Engineer: The target is an ATPase from Stutzerimonas stutzeri, possibly a single domain of it. The site lies along its helices, facing a 65-residue minibinder.

Target: MKIERFEDLIDWTRDTHRELSRCLRRSALRHEEQRAQWLLAYLADHEKALTSTIERVERHADPKALHTWVYDYVARNPVIRSQPCAMPYATMSVEEISRELFTIHNQVMDLYRSLARRAEIDGARELASDLLALESHETMRLAVQFNRVNEV

Starting binder: MDEEAWEELLESNAEQWVKVYKKLSKKFPPHVLEAFVELMIAYGKGNLSPEEIRERFKEELKKSS

Co-folded model of the target and the binder:
């Protein structure tokens, strides 16, 4: 996958969340611990919903923003090369699952935060801020949900 | 923001949050918004009380003035 323009980055983000949703769902079906099964299924649904929201944002985005060159801003970030389903979620604890999901979402947030700070074109800056807001909403929801699971 | 409004915002879809975030970005500099999001994440994890959030947010606002 080559990420040269903003649309490529958004496609990568969408695909990352889509793949994560799929592997979380498969892992929920195989996990032996009830709390972890619940958490994995919950996360799979939310990653799928986030995937759909990202698709809508891209569909309605300003073409000038989508065609903005971003390679110089993202090429060195190792998260672009990460594999979203590399972790063995089906055998991980609730704590391990939650830590990994926060890591993934924080890395994506850092990408869009950096892009929003560096973008010189108003449309590209605004689009990066929109995607940052989307990821931060999901991260805030994850924080509440993980806290609730740990209380039980 | 009161706790009831916060819970409603979290239960709304992400697009509603984007609209709120855009309104806040017109009133506050980026570092304040970043701090707010980080504080809300810590609050959701149960790491901070509402009072601790107010104190830390006030300190971030002082940096912007």

Analyst: All structures and outcomes here are computed, not measured. Each step changes binder residues in the parent, the best design so far; the partners they touch are the target's.

Engineer: The first step changes tryptophan 17 to phenylalanine, glutamate 34 to aspartate and lysine 58 to asparagine. What happens?

Analyst: Trp17, in helix 2, lies against Ala133, His137 and Met140, hydrogen-bonding to Ser136 and the Ala133 backbone. Glu34, in helix 3, pairs with Arg113 and Arg117; Lys58 has no steady partner. The variant ranks far higher and becomes the parent. Phe17 keeps the packing without the hydrogen bonds, Asp34 keeps both salt bridges, and binder Glu38 gains one with Arg113. No single change can take the credit.

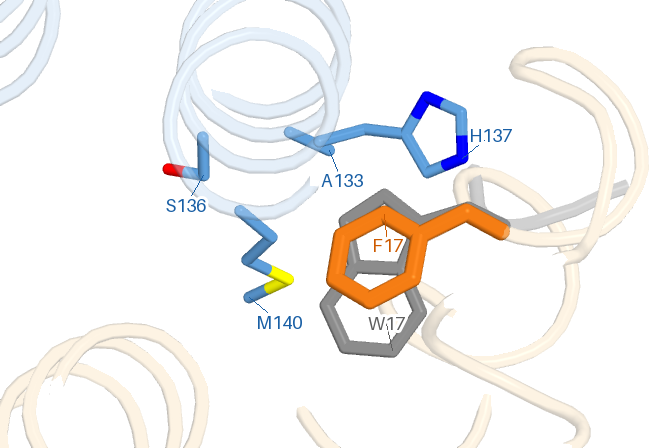
Tryptophan 17 to phenylalanine, old side chain gray and new orange, with target Ala133, Ser136, His137 and Met140 in blue. In every panel, a dashed line is a polar contact in that particular model; the description keeps to bonds found in a majority of the models.

Engineer: What about asparagine 13 to serine with lysine 45 to alanine?

Analyst: Asn13, in a loop, grazes His137, while Lys45 rests on Phe102 and Ala143. This ranks higher, and both changes carry forward. Ser13 and Ala45 only brush the target, so the contacts don't explain the gain.

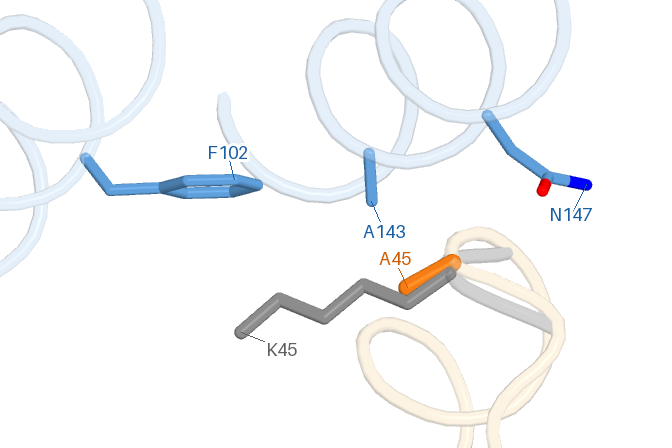
Lysine 45 to alanine, near target Phe102, Ala143 and Asn147.

Engineer: And leucine 9 to tryptophan with alanine 14 to isoleucine?

Analyst: Leu9 skims Met140; Ala14 skims Leu134 and His137. The pair ranks far lower, with no reliable placement on the target. Either larger side chain may lack room.

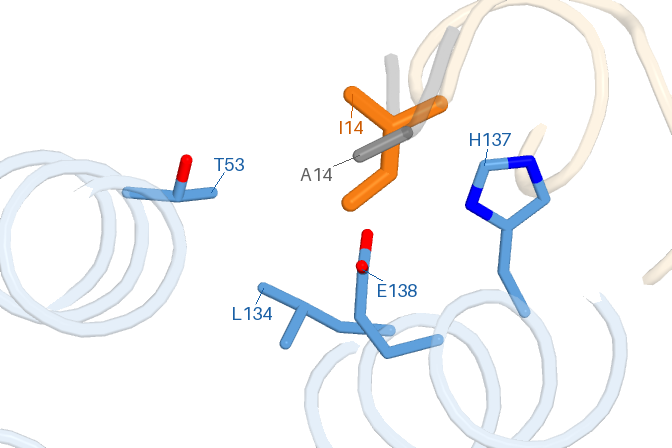
Alanine 14 to isoleucine, near target Leu134 and His137.

Engineer: Alanine 14 to lysine, phenylalanine 17 to glutamate and isoleucine 41 to phenylalanine?

Analyst: Ala14 lies near His137, Phe17 and Ile41 share Met140, and Ile41 also meets Thr139. The design ranks far lower, and its position is uncertain. A charge in the ring's largely nonpolar seat is one plausible cause.

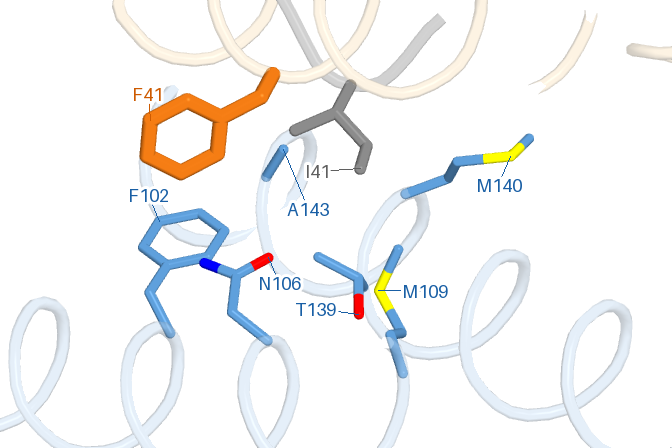
Isoleucine 41 to phenylalanine, overlaid on the parent's pose, near target Thr139 and Met140.

Engineer: How does phenylalanine 17 to tyrosine fare with valine 18 to methionine?

Analyst: Phe17 covers Ala133, His137 and Met140, and Val18 touches Leu134. It ranks lower. Both replacements keep those partners and Met18 adds Asp130, leaving the decline unexplained.

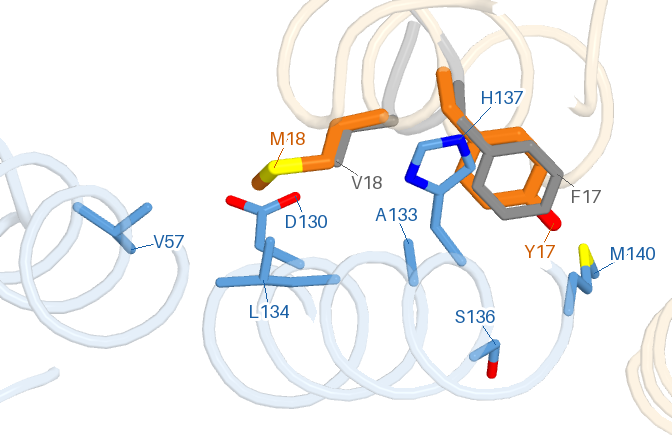
Phenylalanine 17 to tyrosine and valine 18 to methionine, near target Asp130, Leu134 and His137.

Engineer: Take leucine 10 to tyrosine, phenylalanine 17 to tyrosine and aspartate 34 to serine.

Analyst: Leu10, in helix 1, meets Met140 and Val144; Phe17 also meets Met140, and Asp34 bridges Arg113 and Arg117. The result ranks lower. Tyr17 hydrogen-bonds to Ser136 and Ser34 to Arg113, but position 34 loses its salt bridges. That loss may matter, as may Tyr17, shared with the previous step.

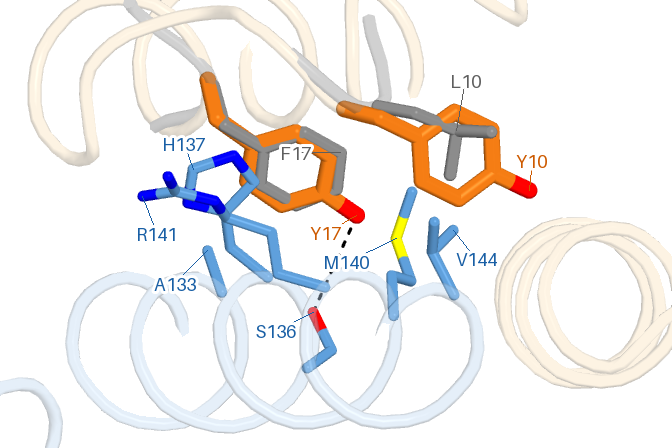
Leucine 10 to tyrosine and phenylalanine 17 to tyrosine, near target Ser136, Met140 and Val144.

Engineer: What does tyrosine 21 to asparagine do?

Analyst: Tyr21, in helix 2, leans on Ala133. The change ranks far lower. Asn21 still touches Ala133, so the contacts offer no clear cause.

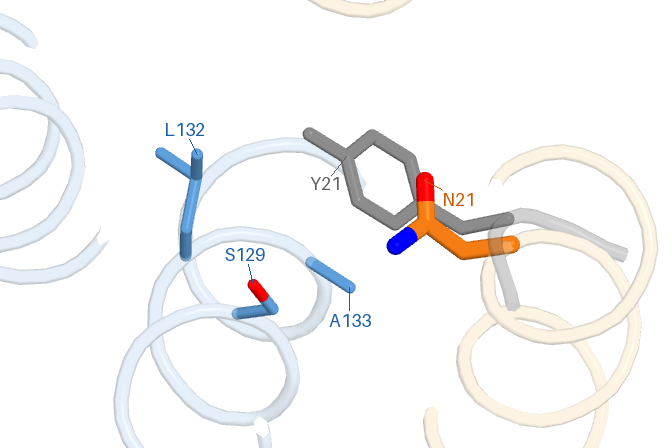
Tyrosine 21 to asparagine, near target Ser129, Leu132 and Ala133.

Engineer: Leucine 10 to phenylalanine, valine 18 to glutamate and isoleucine 41 to alanine?

Analyst: Leu10 contacts Met140 and Val144, Val18 contacts Leu134, and Ile41 contacts Thr139 and Met140. Together the changes rank far lower, and no dependable pose emerges. Shrinking Ile41 or putting a charge beside Leu134 could undermine the hydrophobic packing.

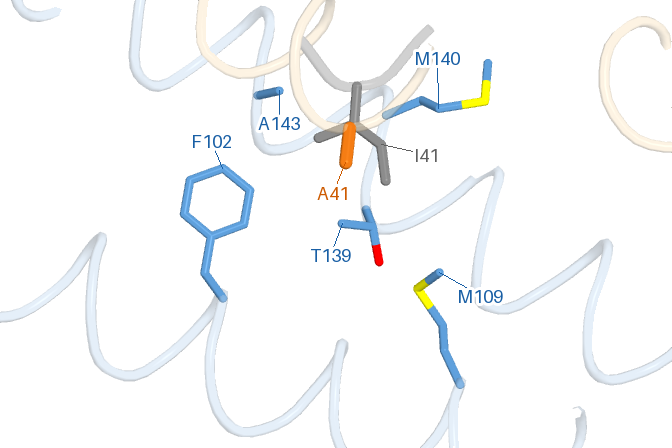
Isoleucine 41 to alanine, overlaid on the parent's pose, near target Thr139 and Met140.

Engineer: How about alanine 14 to valine, glycine 44 to isoleucine and alanine 45 to serine?

Analyst: All three make only glancing contact: Ala14 with Leu134 and His137, the others around Ala143 and Asn147. This step ranks far lower, with the binder's placement unresolved. Branched side chains at 14 or 44 may hold the helices apart.

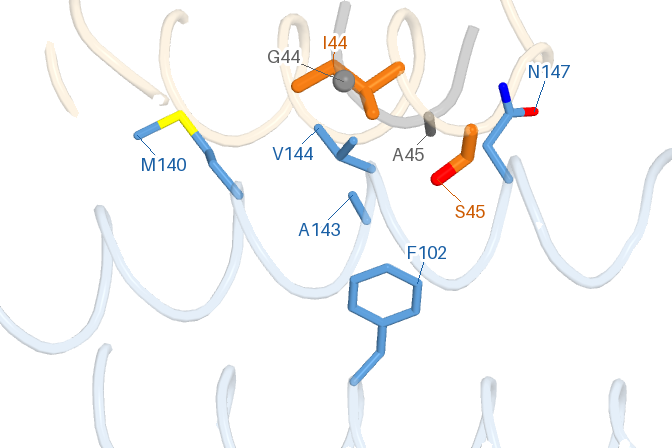
Glycine 44 to isoleucine and alanine 45 to serine, near target Ala143, Val144 and Asn147.

Engineer: And phenylalanine 17 to glutamine?

Analyst: The ring spans Ala133, His137 and Met140. Without it, the design ranks far lower and cannot be placed reliably. This isolated change suggests that a flexible, polar amide cannot replace a broad nonpolar face here.

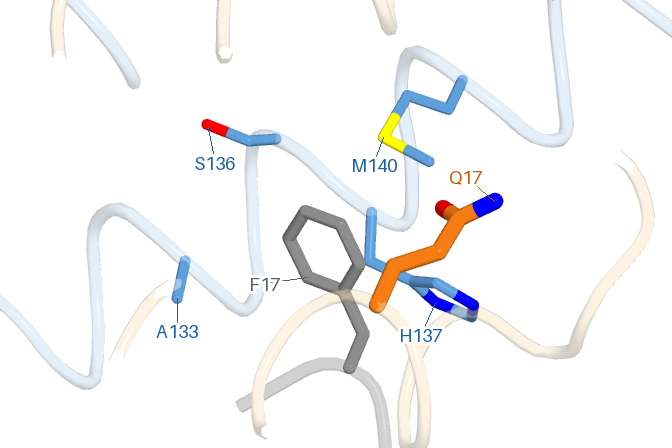
Phenylalanine 17 to glutamine, overlaid on the parent's pose, near target Ala133, His137 and Met140.

Engineer: Glutamate 11 to phenylalanine, lysine 22 to asparagine and glycine 44 to leucine?

Analyst: Glu11 pairs with Arg148, Lys22 with Glu126 and Asp130, and Gly44 sits near Val144. The variant ranks far lower. Phe11 reaches Val144, Asn22 hydrogen-bonds to Ser129 and Asp130, and Leu44 meets Met140, Ala143 and Val144. These contacts apparently fail to offset the lost salt bridges, or Leu44 crowds the interface.

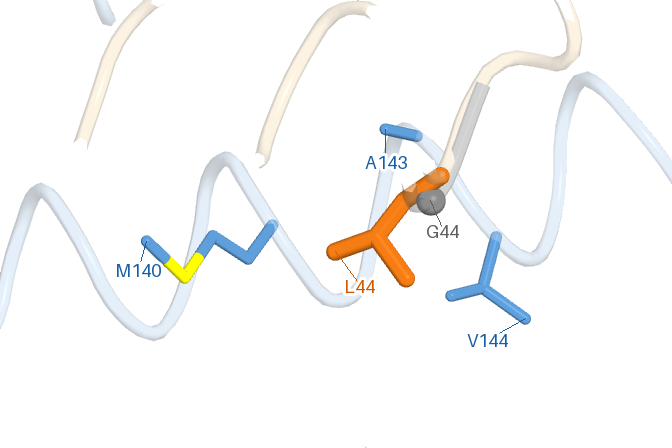
Glycine 44 to leucine, near target Met140, Ala143 and Val144.

Engineer: What does tyrosine 21 to serine do?

Analyst: Tyr21 rests against Ala133. Serine ranks higher, giving a new parent. It hardly reaches Ala133, but binder Ala14 now packs against His137, Lys22 packs against Asp130, and Leu10 gains a backbone hydrogen bond to Arg141. A very small residue may let the helix settle closer, though asparagine shows that shrinking alone is not enough.

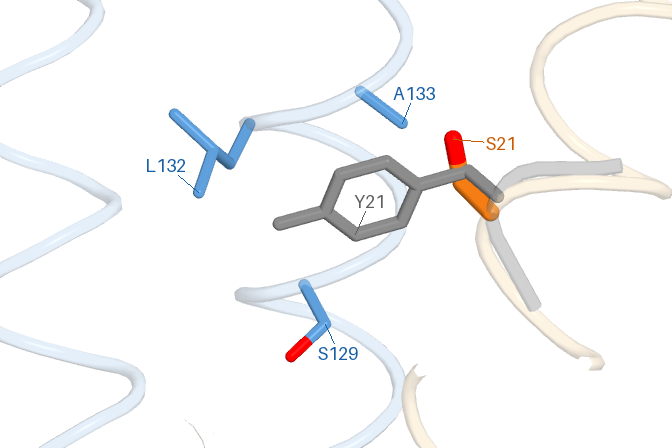
Tyrosine 21 to serine, near target Ser129, Leu132 and Ala133.

Engineer: Alanine 14 to proline, lysine 22 to arginine and valine 37 to alanine?

Analyst: The old residues touch His137, Asp130 and Ser136, respectively. This combination ranks far lower. Pro14 adds Thr53 and Leu134, and Arg22 bridges Glu126 and Asp130, but Ala37 only grazes Ser136. Lost packing or proline's strain on a helix could be responsible.

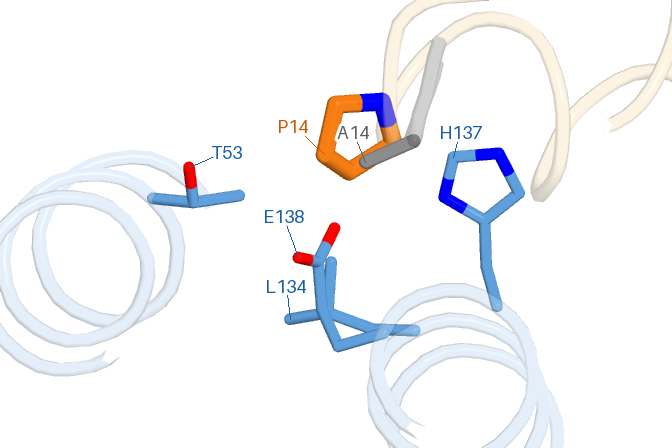
Alanine 14 to proline, near target Thr53, Leu134 and His137.

Engineer: And valine 37 to alanine by itself?

Analyst: Val37, in helix 3, sits against Ser136. Alanine ranks far lower, with no trustworthy pose. Valine's two extra methyl groups probably fill important space, which could also explain the previous step.

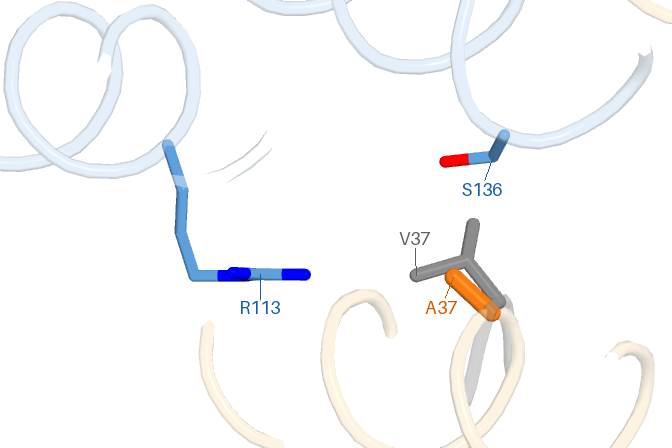
Valine 37 to alanine, near target Arg113 and Ser136.

Engineer: What about serine 21 to histidine?

Analyst: Ser21 just brushes Ala133. Histidine ranks lower. Its ring contacts Ala133 while binder Lys22 loses its packing against Asp130, perhaps because the bulk shifts the helix.

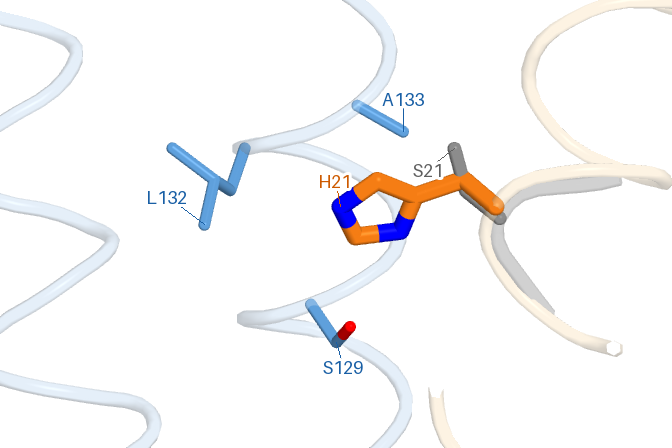
Serine 21 to histidine, near target Ser129, Leu132 and Ala133.

Engineer: Suppose serine 21 to histidine comes with lysine 22 to arginine.

Analyst: Ser21 lies near Ala133, and Lys22 both packs and pairs with Asp130. Again the design ranks lower. His21 hydrogen-bonds to Ser129 and Arg22 keeps the salt bridge, but neither seems to make up for replacing serine.

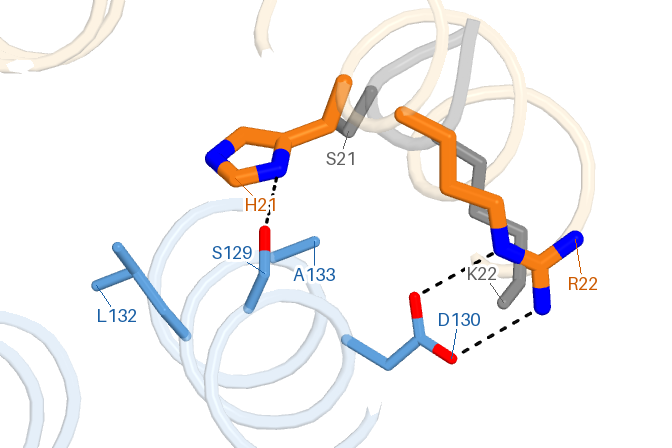
Serine 21 to histidine and lysine 22 to arginine, near target Ser129, Asp130 and Ala133.

Engineer: Alanine 14 to proline, histidine 31 to aspartate and methionine 40 to glutamine?

Analyst: Ala14 meets His137, His31 skims Arg117, and Met40 lies against Met140. The variant ranks far lower, its docking uncertain. Proline may distort helix 2, or glutamine may spoil the nonpolar contact between the methionines.

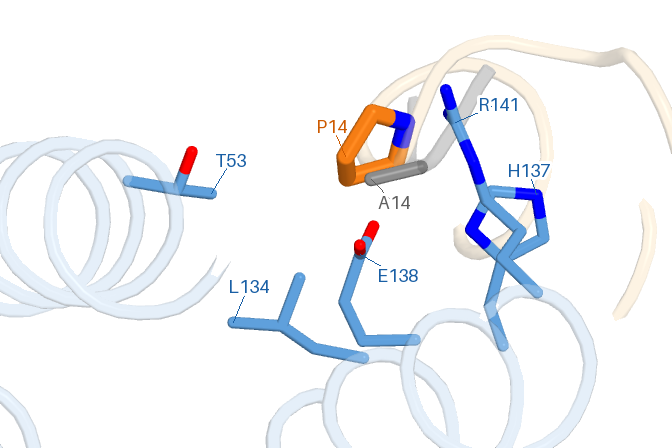
Alanine 14 to proline, near target Leu134, His137 and Arg141.

Engineer: And lysine 22 to arginine with methionine 40 to glutamine?

Analyst: Lys22 holds Asp130, and Met40 touches Met140. This ranks far lower, without a settled pose. Arginine keeps the salt bridge in other variants, so polar Gln40 is the likelier cause, though it is never tested alone.

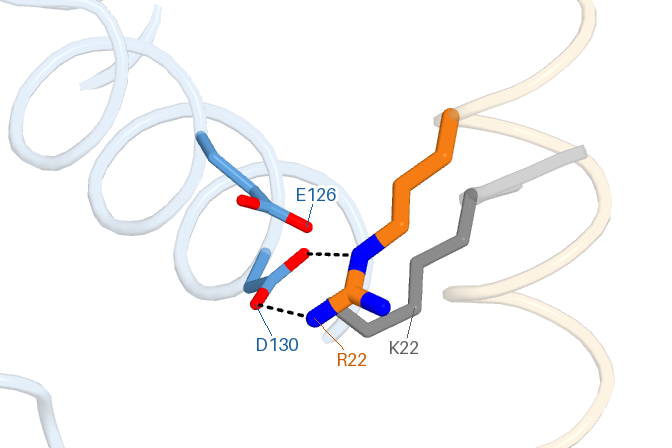
Lysine 22 to arginine, near target Glu126 and Asp130.

Engineer: Which design is best overall?

Analyst: The parent carrying Ser13, Phe17, Ser21, Asp34, Ala45 and Asn58. It ranks far higher than the start, with a confidently predicted interface.

Final binder: MDEEAWEELLESSAEQFVKVSKKLSKKFPPHVLDAFVELMIAYGAGNLSPEEIRERFNEELKKSS

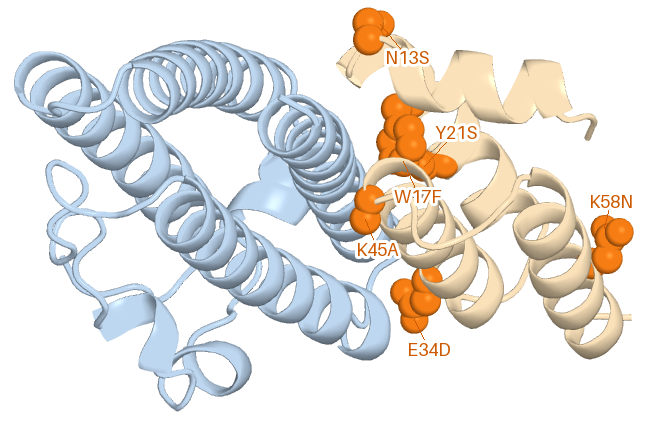
The final complex, target pale blue and binder pale orange, with side chains that differ from the start as orange spheres.

Engineer: What does this target want from a binder?

Analyst: The predictions favor a nonpolar core over target Ala133, Ser136, His137 and Met140. Binder Phe17 and Val37 have the clearest support, with Leu10, Val18, Met40 and Ile41 packing around them. At the rim, they favor complementary charges: binder Asp34 and Glu38 toward target Arg113, Asp34 also toward Arg117, Glu11 toward Arg141, Glu15 toward Arg56, and Lys22 toward Asp130.

Serine is the best residue tried at binder position 21, and small residues seem preferable at 14 and 44, although that evidence comes from combined changes. The predictions argue against polar replacements in the core, trimming Val37, and giving up salt bridges for added bulk.